# Minibinder substitutions against an HTH hxlR-type domain-containing protein

The target is an HTH hxlR-type domain-containing protein from Candidatus Bathyarchaeota.

Target sequence: MTPKELKEDLKNLEDNFNFIFQKWSLEILYTLLLKNTAGFGDIKKILEVNSRTLSDKLKMLAKHNYITRKVDSGPPLRVEYSLTRKGKDTVLLALPLLYYSTSV

Starting binder sequence: NKEELFKDVMKVYFLVHKRFSKFREKNKTVEELRKFAEKEAEKLVKLYFEVYGIEDIEYIKEVIDIVKELFRYYIEILEFFKKNQ

Computed backbone of the complex, before any changes:
């Protein structure tokens, strides 16, 4: 890896980094890690977050390929969220950092 | 200070992970993963500080050691969740 390549990687990382450390992003991913799959109401109840905030974050996480949204169109209509591989890798990667931040 | 140390550690941790994730795509033993992460941490931390013109050898070593420790935990976490999938 050259210094130029490292600088380019840092720029790309900084954008992703700023996004994933916004409020609720990691908390949602961690919830889905533990639950494997969860509906909107389950996530809202667990995190005690308002519906507009949660909806916006779920849309952005899906747009960036951290989660998948699956619609079960039976009565009643159900929407289920689960982690992508990227989402699982991200939350698992963050755990040592979170532990480190509380220890120093 | 502690905030700057955390920011440096975090940046290099993610840099190393980018290469680690690609290396992990093939079947690798835990020991192969650990050795790869340790070698990449040393290489990329040194390059990171070279890019910023930092020559504080003790500080660089501290960052290397922390990044290595983070990957030890990360690999343990990966193995734990592999068994539960």
């Amino acid at each position: 890896m050259t210094p130029k390549e490292l600088k380019e990687d840092l720029k790309n990382l900084e954008d992703n980094f700023n996004f994933i450390f916004q409020k609720w992003s990691l908390e949602i991913l961690y919830t889905l890690l533990l639950k494997n799959t969860a509906g909107f109401g389950d996530i809202k109840k667990i995190l005690e977050v308002n519906s507009r905030t949660l909806s916006d974050k779920l849309k952005m996480l899906a747009k960036h390929n951290y989660i998948t949204r699956k619609v079960d169109s039976g009565p009643p209509l159900r929407v289920e969220y689960s982690l992508t591989r990227k989402g699982k890798d991200t939350v698992l990667l963050a755990l040592p950092l979170l532990y480190y931040s509380t220890s120093v | 200070n502690k905030e700057e140390l955390f920011k440096d550690v975090m940046k290099v941790y993610f840099l190393v992970h980018k290469r680690f994730s690609k290396f992990r795509e093939k079947n690798k033993t835990v020991e192969e993963l650990r050795k790869f992460a340790e070698k990449e941490a040393e290489k990329l931390v040194k390059l990171y500080f070279e890019v910023y013109g930092i020559e504080d050898i003790e500080y660089i070593k501290e960052v290397i050691d922390i990044v290595k420790e983070l990957f030890r935990y990360y690999i343990e976490i990966l193995e734990f969740f592999k068994k539960n999938q």

All structures and binding outcomes here are computed predictions, with nothing measured in an assay.

## p.Met10Leu + p.Lys11Arg + p.Tyr13Phe

Swap in these substitutions and the predicted binder ends up much weaker than the starting design. In binder helix 1, Met10 originally meets target Phe21 and Leu97, Lys11 grazes target Leu10, and Tyr13 hydrogen-bonds to the target's Leu93 backbone. Phenylalanine cannot make that bond, but the mutant cannot be placed reliably, so the cause stays open. The start remains the working design.

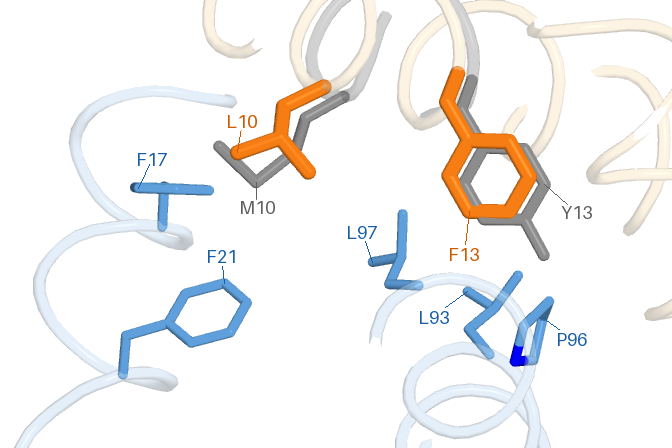
Binder p.Tyr13Phe and p.Met10Leu near target Phe21, Leu93 and Leu97, with old side chains gray, new ones orange and target residues blue. Each close-up shows one of several predicted models, with close polar atoms joined by dashes; the text goes by what most predictions agree on, which may be fewer bonds.

## p.Phe81Leu

For p.Phe81Leu, the model expects binding to fall. The phenylalanine in binder helix 3 spans target Leu33, Lys88 and Leu92. Leucine keeps only Leu92, and binder Ile77 loses that same partner. A smaller hydrophobic group apparently cannot cover this patch, and Phe81 stays.

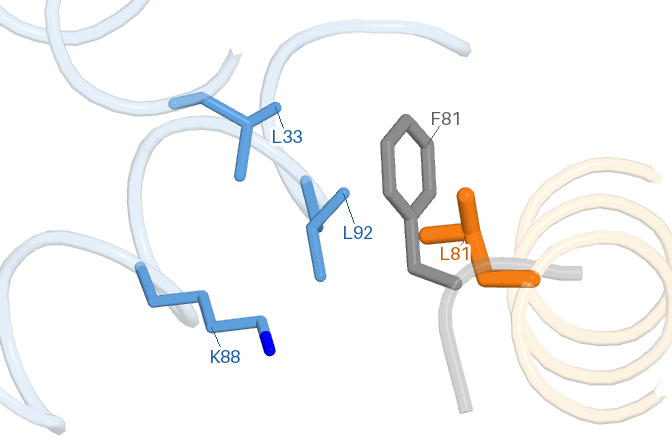
Binder p.Phe81Leu with target Leu33, Lys88 and Leu92.

## p.Val9Thr + p.Leu78Phe + p.Phe81Asn

Per the model, binding after these substitutions moves sharply downward. Binder Val9 and Leu78 previously only brush target Tyr100 and Leu92, respectively. No dependable complex emerges to show new contacts. Losing the Phe81 ring is a plausible cause given the leucine result, though the other changes may contribute. None is kept.

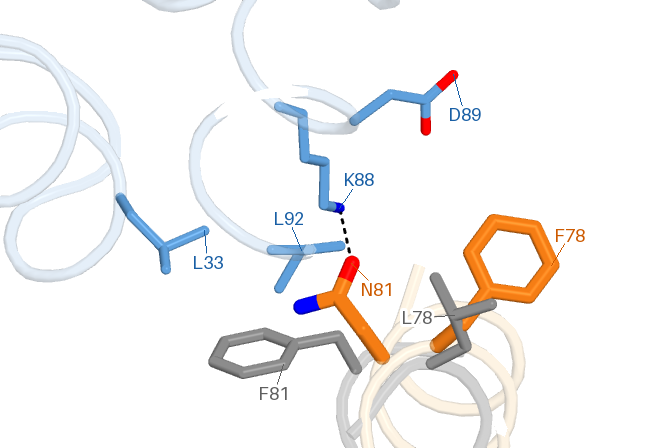
Binder p.Phe81Asn and p.Leu78Phe near target Leu33, Lys88 and Leu92.

## p.Ile77Leu

Carrying p.Ile77Leu, the binder is predicted to attach more firmly. This helix 3 position keeps target Leu95 and Pro96 while giving up Leu92, and binder Phe81 gains a backbone hydrogen bond with target Lys88. Leucine branches farther from the backbone and suits helices better than isoleucine, which may help this segment settle. Leu77 enters the working design.

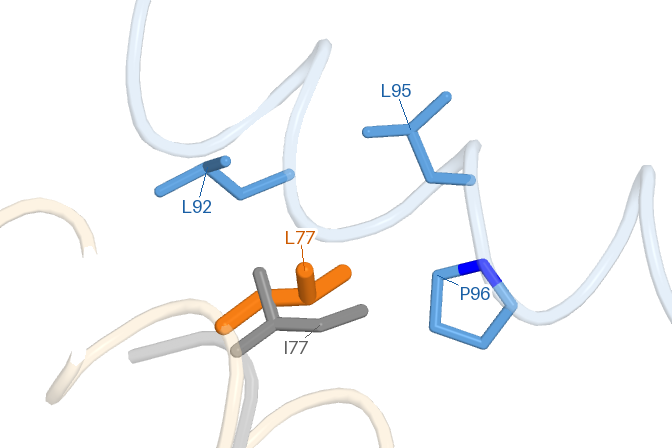
Binder p.Ile77Leu with target Leu92, Leu95 and Pro96.

## p.Phe14Tyr + p.Leu15Tyr + p.Leu47Tyr

Annotation for the binder: these tyrosines make it bind worse in the prediction. Binder Tyr14 loses target Phe21, Tyr15 adds target Met1, and Tyr47 in helix 2 trades target Pro3 for a hydrogen bond to the Met1 backbone. Binder Leu44 also loses Met1. The larger, more polar rings may disturb a mostly hydrophobic fit, and all are dropped.

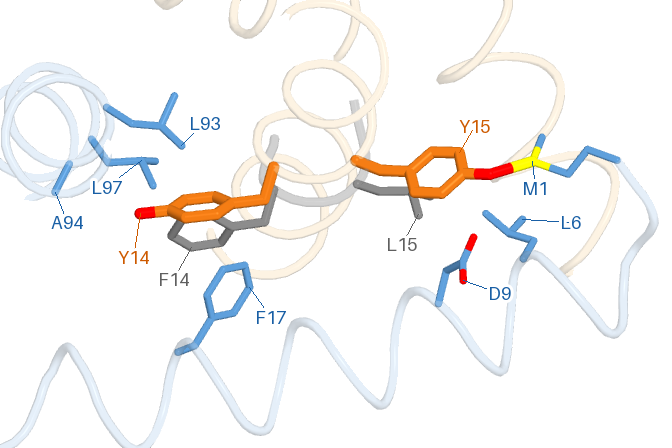
Binder p.Phe14Tyr and p.Leu15Tyr near target Met1, Leu6, Phe17 and Leu93.

## p.His17Ile + p.Leu78Phe + p.Lys83Arg

Status of this mutant: predicted affinity greatly diminished versus the working design. Beforehand, binder His17 rests against target Leu93, Leu78 skims target Asp89 and Leu92, and Lys83 has no lasting partner. The new arrangement is too uncertain to interpret. Phe78 has now appeared in two such mutants, though never alone. The set is discarded.

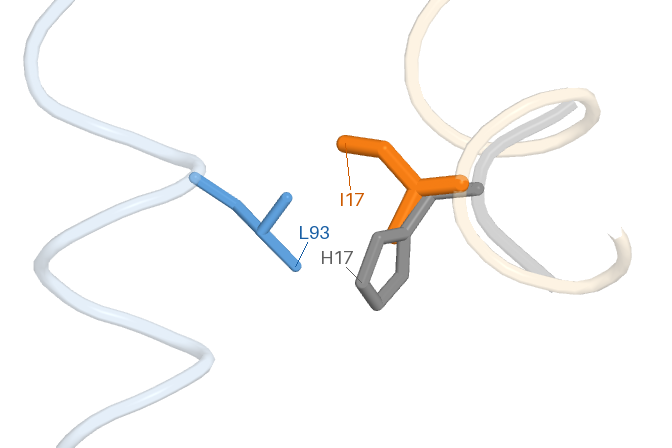
Binder p.His17Ile beside target Leu93.

## p.Lys18Ile + p.Leu44Ile + p.Glu50Lys

Swap in this trio and the model gives a stronger binder. Binder Lys18 had a salt bridge with target Asp9; isoleucine stays against Asp9 and also reaches target Leu13. Neighbouring binder Arg19 takes over the bridge and touches target Met1. In helix 2, Ile44 keeps Met1 and position 50 remains out of contact. Added hydrophobic coverage with the charge pairing preserved may explain the gain, although no substitution is isolated. All three are carried forward.

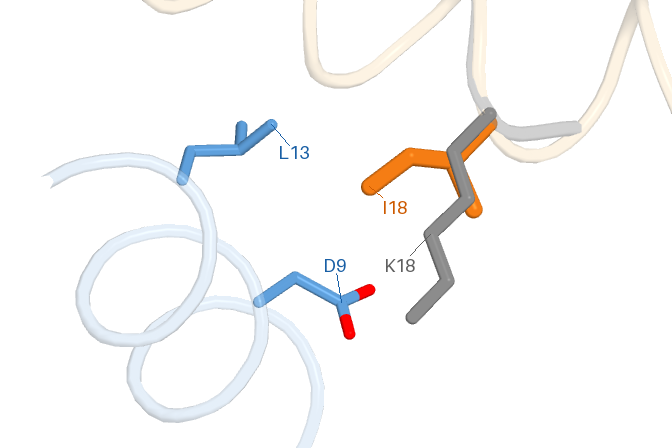
Binder p.Lys18Ile with target Asp9 and Leu13.

## p.Lys2Trp + p.Val9Phe + p.Arg19Tyr

For these helix 1 substitutions, the model expects binding to fall steeply. Binder Trp2 loses target Val104, and Tyr19 replaces the salt bridge to target Asp9 with a hydrogen bond. Phe9 settles against target Leu97, while binder Phe6 loses Leu97, Tyr100 and Ser101, suggesting that the new bulk displaces the start of the helix. The working design stands.

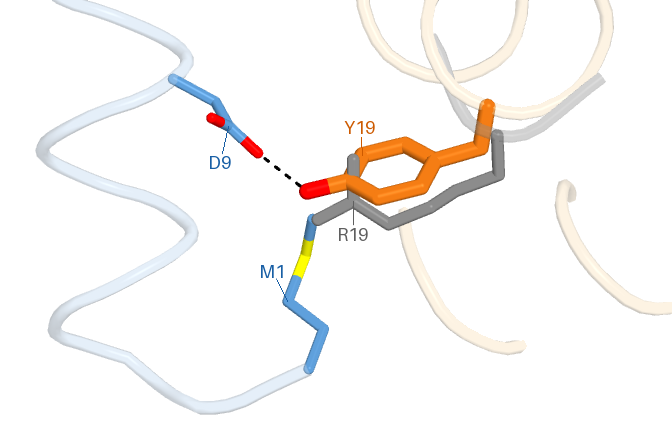
Binder p.Arg19Tyr with target Met1 and Asp9.

## p.Tyr13Leu + p.Leu15Tyr + p.Phe81Asp

Per the model, this combination moves binding far downward. Binder Leu13 lacks the hydrogen bond to target Leu93, while Tyr15 adds target Met1 and a hydrogen bond to target Asp9. Asp81 forms a salt bridge with target Lys88 but loses Leu33. The new polar links apparently do not compensate for lost packing, which includes binder Phe14 against target Leu13. Nothing is retained.

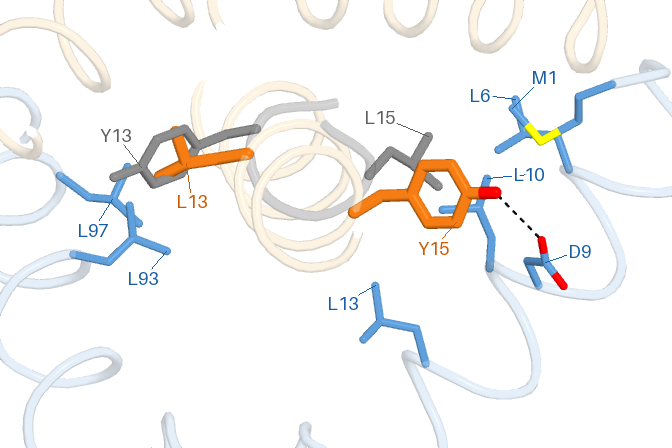
Binder p.Leu15Tyr and p.Tyr13Leu near target Met1, Asp9, Leu93 and Leu97.

## p.Glu25Asp + p.Arg72Lys + p.Tyr73Gln

With these substitutions, the binder is expected to attach more firmly. Where Glu25 had no steady partner, binder Asp25 forms a salt bridge with target Arg85. Binder Ser21 also hydrogen-bonds to Arg85, and His17 reaches target Asp89. In helix 3, Gln73 keeps tyrosine's contact with target Pro96, and position 72 stays unengaged. The charge pairing is a plausible but unisolated cause. All three join the working design.

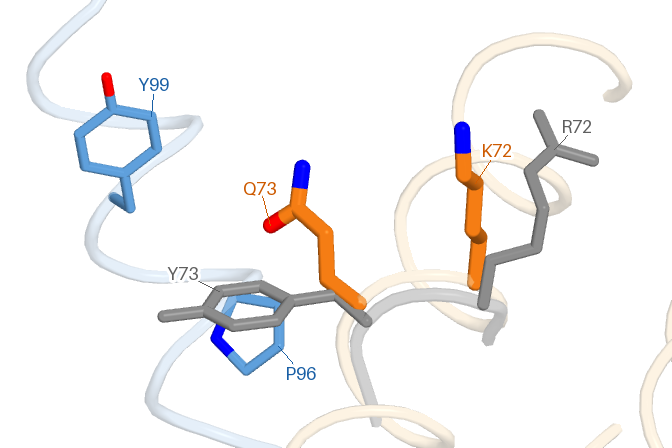
Binder p.Tyr73Gln and p.Arg72Lys near target Pro96 and Tyr99.

## p.Lys43Glu

Annotation from the model: p.Lys43Glu makes the binder bind about as before. Neither side chain at this helix 2 position engages the target, which probably explains the tolerance for reversed charge. Binder His17 loses target Asp89 without evident cost. The working design keeps Lys43.

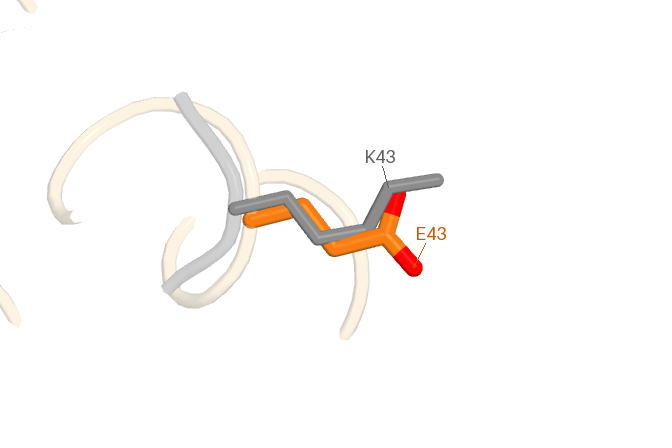
Binder p.Lys43Glu, with no target residue near enough to draw.

## p.Tyr13Ala + p.His17Gln + p.Lys82Asp

Status of this set: predicted affinity roughly retained. Binder Ala13 keeps target Leu97 but loses Leu93 and its backbone hydrogen bond. Gln17 adds a hydrogen bond to the target's Asp89 backbone, and previously unengaged position 82 gains a salt bridge with target Lys88. These may offset the missing ring, so Tyr13 appears replaceable in this setting. The set is not adopted.

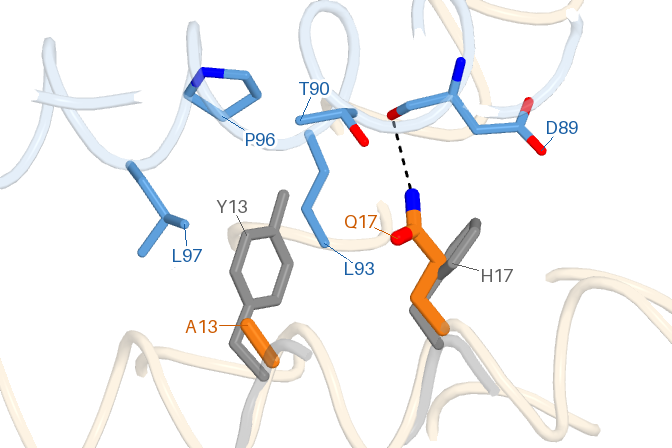
Binder p.His17Gln and p.Tyr13Ala near target Asp89, Leu93 and Leu97.

## p.Lys11Arg + p.Phe14Trp + p.Val51Gln

Swap these in and the modelled binder ends up weaker. Binder Arg11 adds target Leu13 and a salt bridge with target Glu14, Trp14 keeps phenylalanine's partners, and Gln51 in helix 2 exchanges target Lys7 for Leu6. Binder Leu15 loses target Leu13, and binder Lys2 loses target Val104. Crowding is possible, but the contacts identify no clear cause. The mutant is set aside.

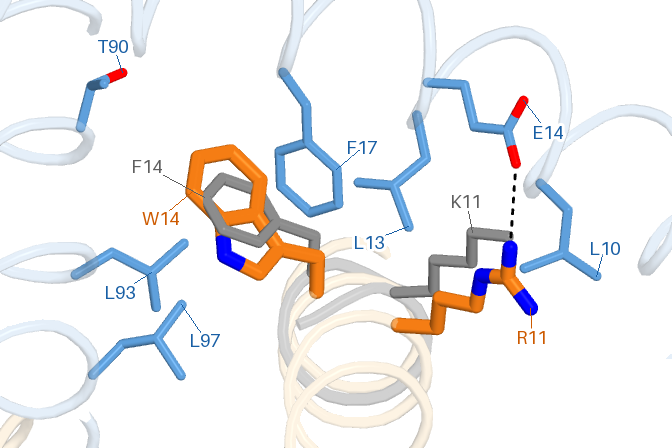
Binder p.Phe14Trp and p.Lys11Arg near target Leu10, Leu13, Glu14 and Phe17.

## p.Leu15Phe + p.Arg19Val + p.Gln73Met

For this trio, the model expects binding to fall. Binder Phe15 adds target Met1 and Met73 adds target Tyr99, but Val19 lacks arginine's reach to Met1, and binder Ile18 loses target Asp9. Each aromatic replacement of Leu15 has accompanied a loss, hinting at limited room, though always alongside other changes. The working design is unchanged.

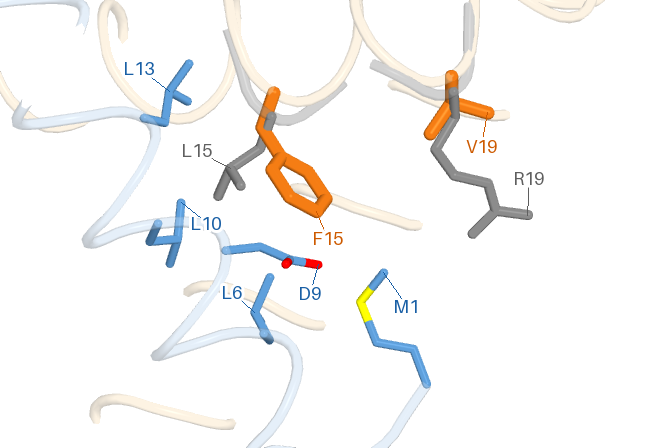
Binder p.Leu15Phe and p.Arg19Val near target Met1, Leu6, Asp9 and Leu13.

## p.Glu58Lys

Per the model, binding after p.Glu58Lys moves neither up nor down appreciably. This helix 3 position has no steady target partner with either charge. The links from binder His17 to target Asp89 and binder Ser21 to target Arg85 disappear, suggesting that they contribute little. Glu58 stays.

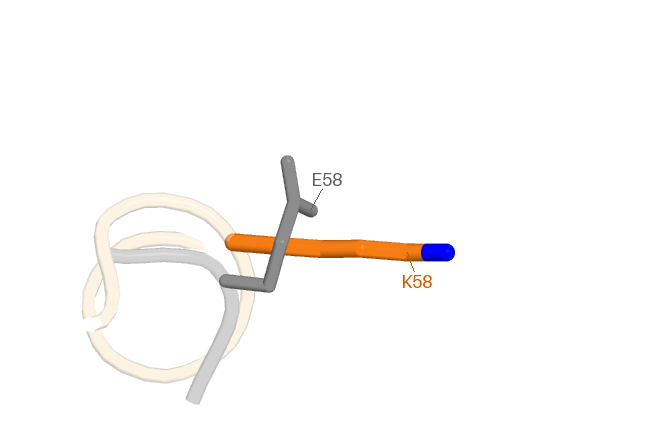
Binder p.Glu58Lys, with no target residue within drawing range.

## p.Lys2Val + p.Ile18Val + p.Gln73Asn

Carrying these shorter side chains, the binder is predicted to attach with about equal firmness. Binder Val2 only grazes target Val104, Val18 keeps target Leu13 but loses Asp9, and Asn73 still meets target Pro96. The surviving contacts seem sufficient, but the substitutions are not carried forward.

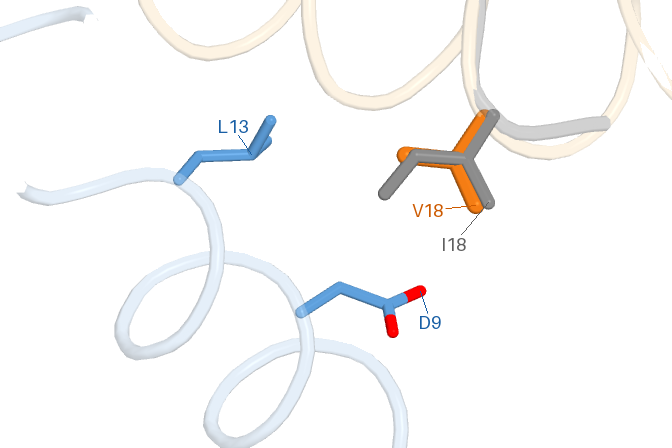
Binder p.Ile18Val with target Asp9 and Leu13.

## p.Met10Lys + p.Lys11Thr + p.Tyr13Ala

Annotation for the binder: these substitutions make its predicted binding worse. Binder Lys10 keeps methionine's partners, target Phe17, Phe21 and Leu97, but brings a charge among them. Thr11 shifts from target Leu10 to Phe17, and Ala13 loses the hydrogen bond and most of tyrosine's packing. Alanine was tolerated earlier, so the charge or the absence of compensating Gln17 and Asp82 may matter. None is kept.

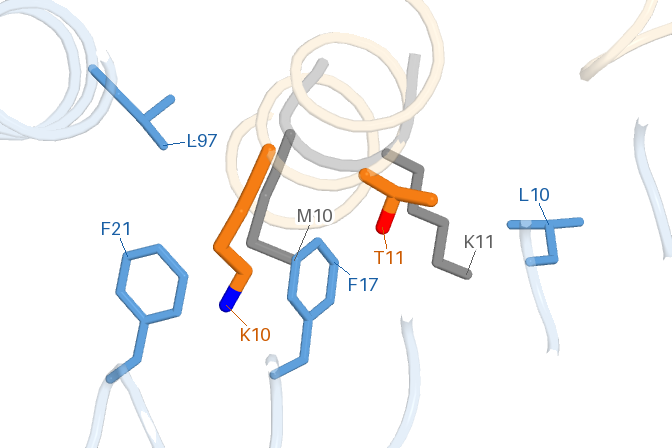
Binder p.Met10Lys and p.Lys11Thr near target Leu10, Phe17, Phe21 and Leu97.

## p.Met10Leu + p.Ile66Leu + p.Leu77Ile

Status of this mutant: modelled affinity greatly diminished. Binder Leu10 loses target Leu97, Leu66 keeps target Tyr100, and Ile77 has the same partners as Leu77: target Leu92, Leu95 and Pro96. Reversing the earlier gain at 77 probably contributes, and leucine may lack methionine's reach at 10. These modest contact changes do not fully explain so large a drop, and the mutant is dropped.

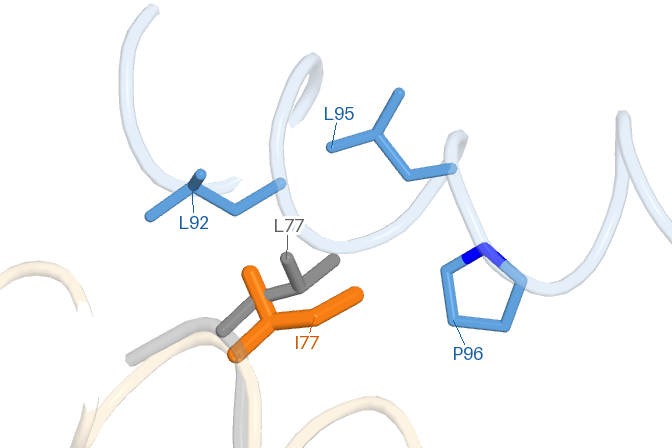
Binder p.Leu77Ile with target Leu92, Leu95 and Pro96.

## The resulting design

The best design carries p.Lys18Ile + p.Glu25Asp + p.Leu44Ile + p.Glu50Lys + p.Arg72Lys + p.Tyr73Gln + p.Ile77Leu. It is predicted to bind far better than the start, with a confidently modelled interface.

Final binder sequence: NKEELFKDVMKVYFLVHIRFSKFRDKNKTVEELRKFAEKEAEKIVKLYFKVYGIEDIEYIKEVIDIVKELFKQYIELLEFFKKNQ

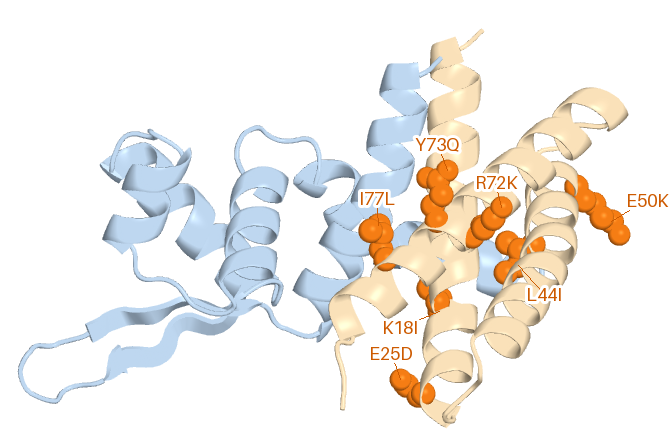
The whole final complex, with the target pale blue, the binder pale orange and side chains that differ from the start as orange spheres.

## What the target wants from a binder

The predictions favor broad hydrophobic coverage. The clearest preferences lie in binder helix 3, where single substitutions support an aromatic Phe81 against target Leu33 and Leu92, and leucine over isoleucine at 77, beside target Leu95 and Pro96.

In binder helix 1, they favor flexible, uncharged Met10 against target Phe17, Phe21 and Leu97, Phe14 against target Leu13, Phe17 and Leu93, and aliphatic residues at 15 and 18 near target Leu13. This evidence comes from combined substitutions. Binder Tyr13 supplies a hydrogen bond to the target backbone, though other contacts may compensate for it. Binder Leu47, Tyr48, Val51 and Tyr52 cover the target's first helix, while Phe6, Ile66, Leu70 and Tyr74 cover its last.

Among polar contacts, the favored design pairs binder Asp25 with target Arg85 and binder Arg24 with target Asp89. Binder positions 43 and 58 tolerate charge reversal, and 73 does not appear to need a ring.

The predictions argue against shrinking binder Phe81 or making it polar and, less conclusively, against replacing Met10 or Arg19 or adding bulk at 9, 14, 15 or 78. A new salt bridge or hydrogen bond offers no assured gain in predicted binding when nearby hydrophobic packing is lost.